# A nanobody against a cupin surface of mixed chemistry

A surface that sets charged side chains beside hydrophobic ones and exposed backbone poses a chemical problem: a binder must cover the nonpolar atoms while compensating the polar groups it takes out of water. The target here, a quercetin dioxygenase-like cupin family protein from Actinomycetes, presents such a surface to a nanobody.

Target sequence: MHKHSLEALAREMGQRAAEASSGRAARTVYGGHETRLRQTVIALRADAQLAEHANPGDTTLLVITGRLRLRAGEVSWEGRDGDLLAVPDAPHSVEALTDTAFLLTAVNR

Starting nanobody: QLQLVESGGGLVQAGGSMRLSCAASRNIADLRMGWHRQAPGKQRELVAKIFIDDIDYADSVKGRFTISRDNTKNTVYLQMNSLKVEDTAVYYCAALDIFFLKEYWGQGTQVTVSS

All structures and changes in binding are computed, and none is confirmed by measurement. Residues are numbered sequentially along each chain, not by an antibody scheme. Each variant is built from and compared with the reference, the best design so far.

## CDR3 packing and the CDR2 aspartates

Our model suggests that leucine in place of the binder's Phe99 hinders recognition of the target. In the starting design, this CDR3 ring lies against target Leu50, His53, His92 and Leu104, and its backbone hydrogen-bonds to Thr59. The variant cannot be placed reliably, so poorer filling by leucine is only an inference.

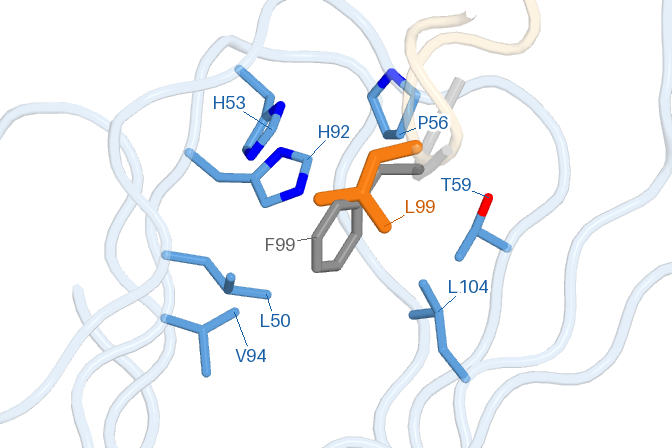
Leucine (new, orange) in place of Phe99 (old, gray), with target residues including Leu50, His53, His92 and Leu104 in blue. In every panel, a dashed line is a polar contact in that particular model; only those that persist from model to model count as bonds in the text.

Threonine in place of Asp54 is predicted to make the binder far less sticky toward the target. The CDR2 aspartate rests on target Ala26 and Arg27 and hydrogen-bonds to both the backbone and side chain of Thr28. A neutral, branched residue probably cannot reproduce those bonds, although the variant's pose is uncertain.

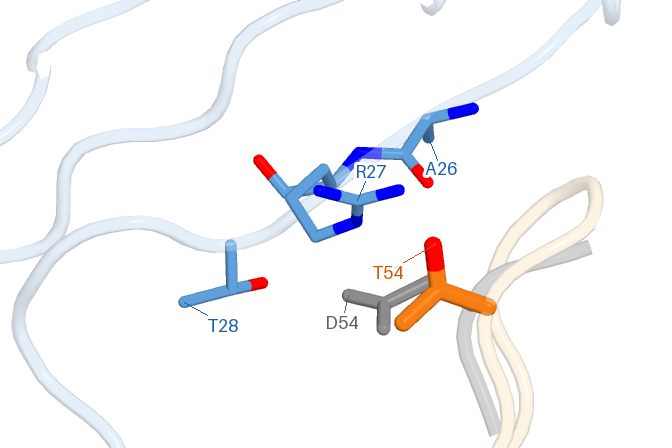
Threonine in place of Asp54, laid onto the earlier design's pose beside target Ala26, Arg27 and Thr28.

With serine in place of Phe100 in CDR3, predicted recognition is better. Phenylalanine touches target loop residues Asn55 and Pro56; serine keeps only Pro56, while binder Leu101 gains contact with target Arg38. A small polar residue may let CDR3 settle more comfortably. This variant becomes the reference.

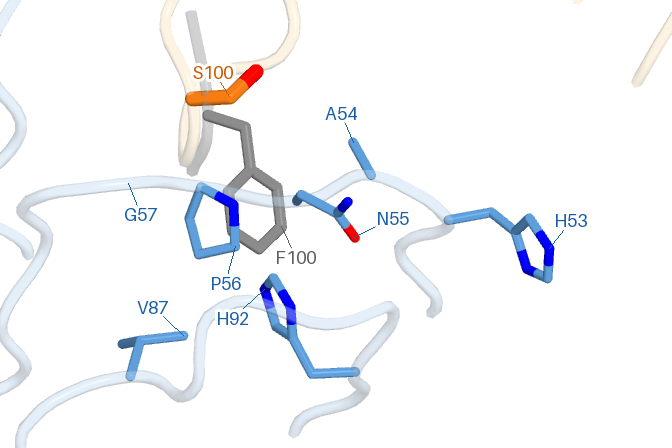
Serine in place of Phe100, near target Ala54, Asn55 and Pro56.

Introduced into this reference, asparagine in place of Asp53 impairs predicted binding. The amide preserves contact with target Ala25 and the hydrogen bond to the Ala26 backbone, but loses the salt bridge to Arg16, which suggests that charge matters here. Binder Ala29 also loses its backbone hydrogen bond to target Arg24.

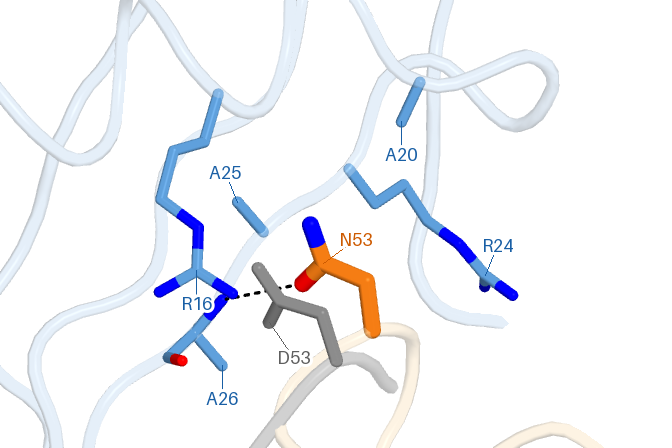
Asparagine in place of Asp53, with target Arg16, Ala25 and Ala26.

## The nonpolar contacts of CDR2 and CDR3

Our model suggests that leucine in place of Phe99, now beside Ser100, greatly hinders recognition. In this reference the ring reaches target Val87 and Val94 as well as Leu50, His92 and Leu104. Leucine retains the latter three and touches His53 but misses both valines, so it is probably too small for this pocket. Binder Lys49 also comes near target Arg38, a like charge.

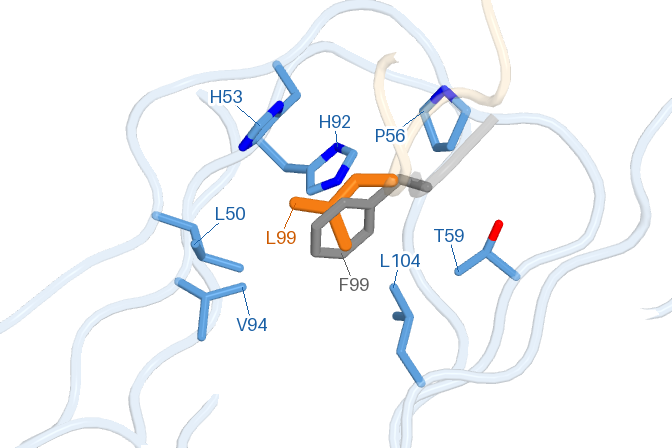
Leucine in place of Phe99, among target Leu50, His92, Val94 and Leu104.

Together, leucine in place of Ile52, proline in place of Ile98 and isoleucine in place of Leu101 leave the binder far less sticky in the model. Position 52 loses target Ala25, position 98 trades Leu104 for His53, and position 101 keeps Asn108 but leaves Arg38, Ala106 and Val107. All remain nonpolar, which points to shape, though no single mutation can be blamed.

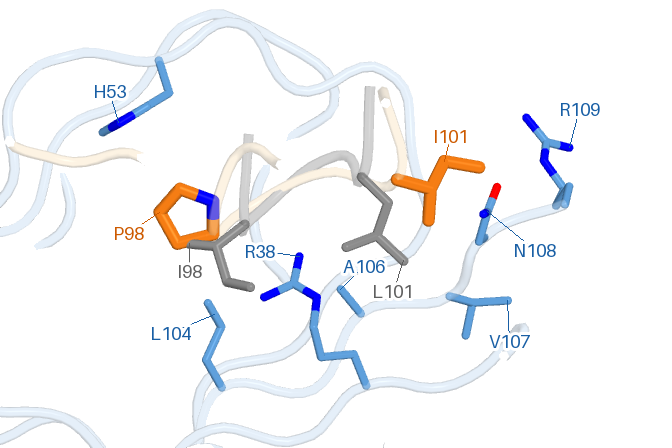
Isoleucine in place of Leu101 and proline in place of Ile98, with target His53, Leu104 and Asn108.

With glutamine in place of Ile52, histidine in place of Asp54 and tryptophan in place of Phe99, predicted recognition is far poorer. No dependable pose emerges. Glutamine may disturb packing along target residues 24 to 26, histidine may forfeit the bonds to Thr28, and tryptophan may crowd the pocket.

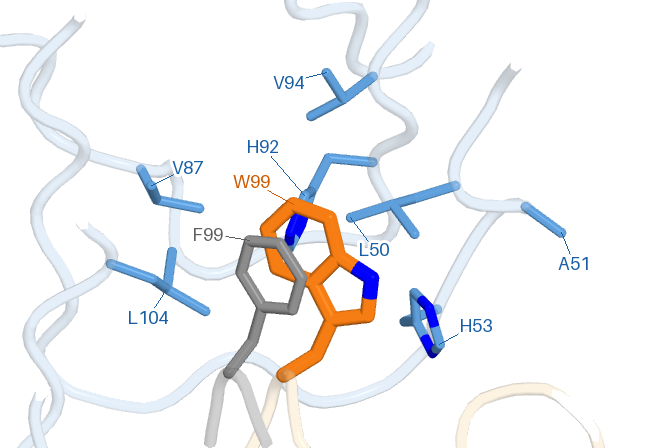
Tryptophan in place of Phe99, with target Leu50, Val87, His92 and Val94.

On its own, threonine in place of Leu101 improves predicted binding. It gives up target Arg38, Ala106 and Val107, keeps Asn108 and adds Arg109. The backbones of binder Ile98 and Ser100 now hydrogen-bond to Arg38, perhaps because the smaller side chain makes room. The reference now carries Ser100 and Thr101.

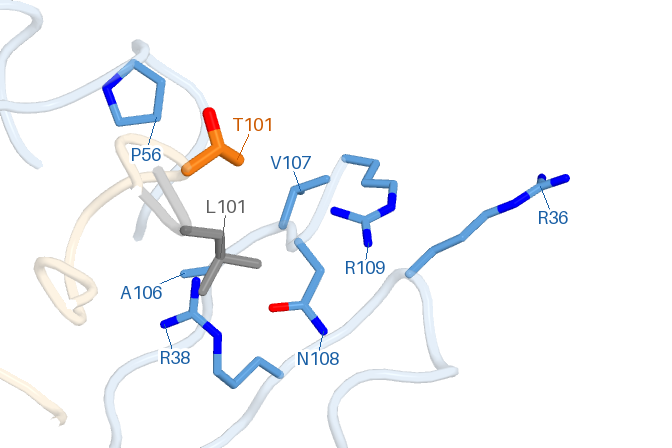
Threonine in place of Leu101, near target Arg38, Asn108 and Arg109.

## Polar contacts and aromatic rings across the loops

Our model suggests that alanine in place of Asp53, leucine in place of Asp97 and asparagine in place of Ser100 together severely hinder recognition. They remove the carboxylate paired with target Arg16, replace an aspartate that hydrogen-bonds to His53 and the Ala54 backbone, and add bulk beside Pro56. The pose is unresolved, and their effects cannot be separated.

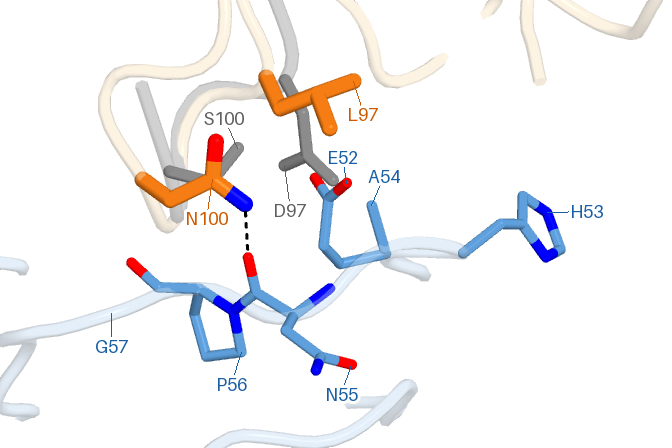
Asparagine in place of Ser100 and leucine in place of Asp97, along target Glu52 to Gly57.

Glycine in place of Asp30, with tyrosine in place of both Phe51 and Asp97, is expected to make the binder far less sticky. In the reference, Asp30 of CDR1 pairs with target Arg24 and hydrogen-bonds to the Ala51 backbone. Losing that side chain, or crowding by either tyrosine, could contribute, but no reliable structure distinguishes these explanations.

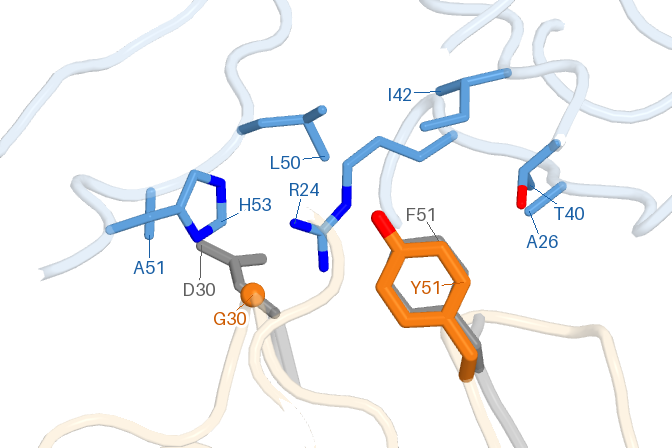
Tyrosine in place of Phe51 and glycine in place of Asp30, with target Arg24, Ile42 and Ala51.

With tyrosine in place of Phe99, predicted recognition is poorer. The ring keeps target Leu50, His53 and His92 and gains Asn55, but leaves Val87, Val94 and Leu104, and the backbone bond to Thr59 disappears. The nonpolar pocket plausibly resists burying a hydroxyl.

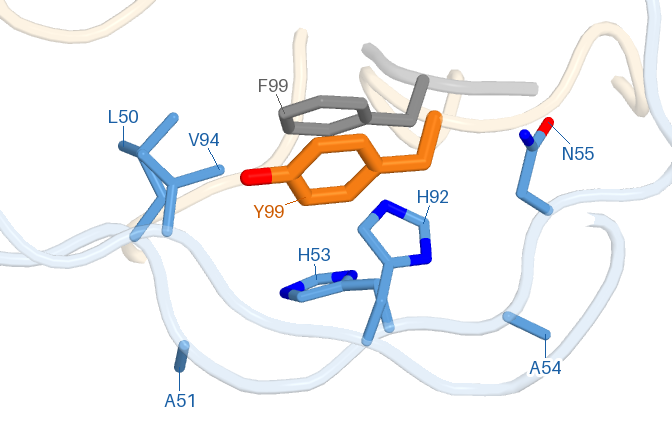
Tyrosine in place of Phe99, with target Leu50, His53, Asn55 and His92.

Introduced into CDR2, asparagine in place of Phe51 greatly impairs predicted binding. The ring covers target Ala26 and Ile42, a hydrophobic patch that a short amide would probably cover poorly. The variant's own contacts remain uncertain.

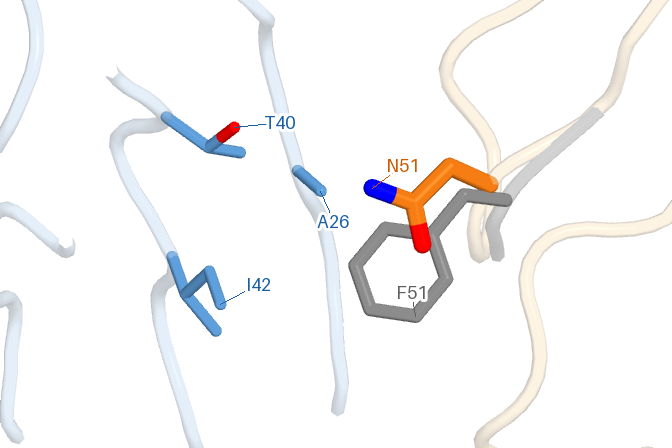
Asparagine in place of Phe51, with target Ala26, Thr40 and Ile42.

## Around the target's arginines

Our model suggests that asparagine in place of Asp30, with leucine in place of both Ile52 and Thr101, strongly hinders recognition. The mutations neutralize the partner of target Arg24, reshape the side chain against Ala25 and reverse the earlier change beside Asn108. Any could contribute, and the binder cannot be positioned with confidence.

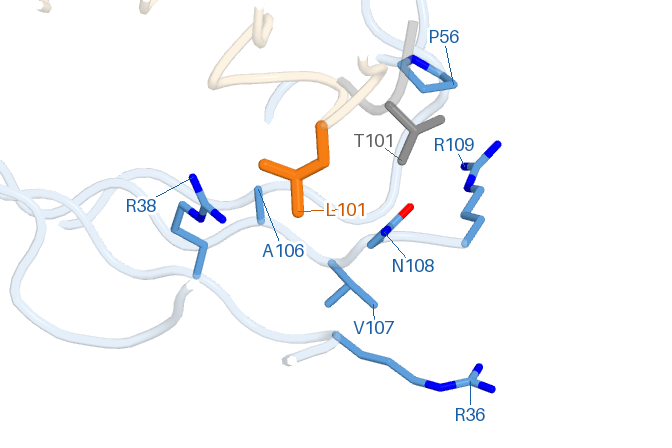
Leucine in place of Thr101, near target Arg38, Val107 and Asn108.

Glutamate in place of Asp53 renders the binder far less sticky in the model. Although still negative, it only grazes target Arg16, Arg24 and Ala25, losing both the salt bridge and the bond to the Ala26 backbone. Binder Ala29 again loses its bond to Arg24. Read alongside the asparagine variant, this suggests that length matters as well as charge.

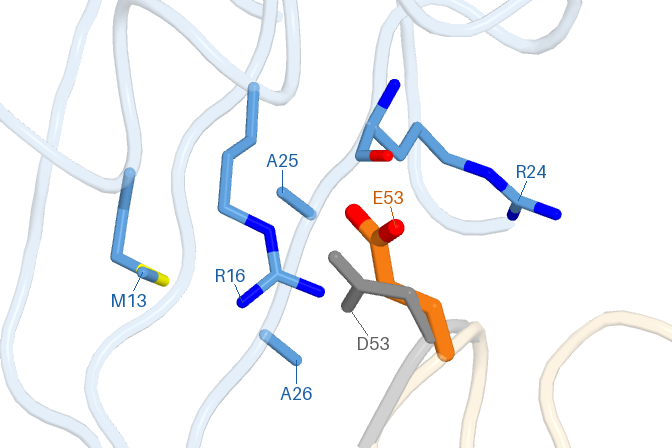
Glutamate in place of Asp53, with target Arg16, Arg24, Ala25 and Ala26.

With threonine in place of Ala29 in CDR1, predicted recognition is about the same. The backbone hydrogen bond to target Arg24 gives way to a glancing contact, so that bond appears dispensable. The reference keeps alanine.

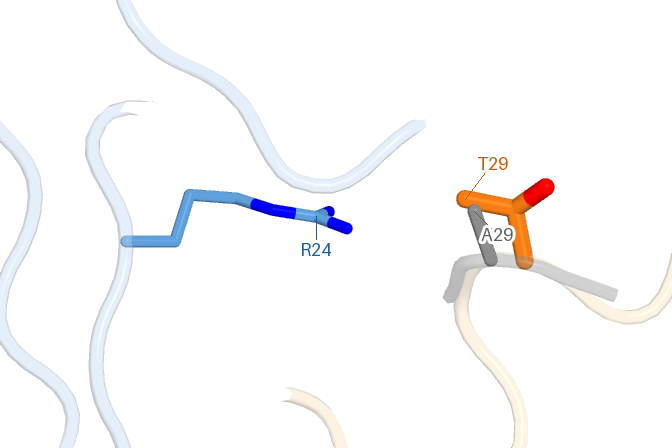
Threonine in place of Ala29, beside target Arg24.

Introduced together, glutamate in place of both Arg32 and Asp97 and leucine in place of Thr101 improve predicted binding. In CDR1, position 32 exchanges a like charge near target Arg38 for a salt bridge. Binder Glu97 hydrogen-bonds to the target His53 backbone instead of its side chain and Ala54, although it approaches the negative Glu52. Leu101 regains target Arg38, Ala106 and Val107. The charge reversal is an attractive explanation, but no variant isolates it. All three mutations are kept.

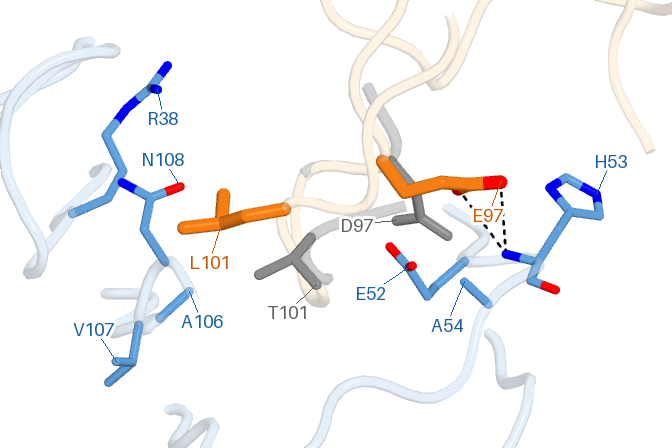
Glutamate in place of Asp97 and leucine in place of Thr101, with target Arg38, Glu52, His53 and Val107.

## The whole interface

The best design differs from the start by Glu32, Glu97 and Ser100. It is predicted to bind far better, with a confidently modelled interface.

Final nanobody: QLQLVESGGGLVQAGGSMRLSCAASRNIADLEMGWHRQAPGKQRELVAKIFIDDIDYADSVKGRFTISRDNTKNTVYLQMNSLKVEDTAVYYCAALEIFSLKEYWGQGTQVTVSS

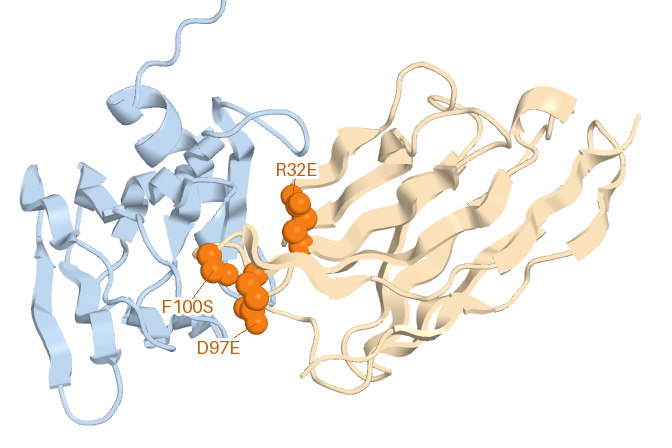
The final complex, with the target pale blue, the binder pale orange and side chains that differ from the start as orange spheres.

The predictions favor phenylalanine at two binder positions: 99, in the pocket lined by target Leu50, Val87, Val94 and Leu104, and 51, over Ala26 and Ile42. They favor aspartate at 53 and 54, facing target Arg16 and Thr28, and a small polar serine at 100. Acidic residues at 30 and 32, opposite target Arg24 and Arg38, and at 97, beside His53, have support only from combined mutations, as do the isoleucines at 52 and 98. Position 101 is less settled: threonine fares better as a single change, yet the best design carries leucine.

The computed results argue against leucine or tyrosine at 99, asparagine at 51, threonine at 54, and either neutralizing or lengthening Asp53. On this surface, a side chain appears to need a matching shape as well as matching chemistry.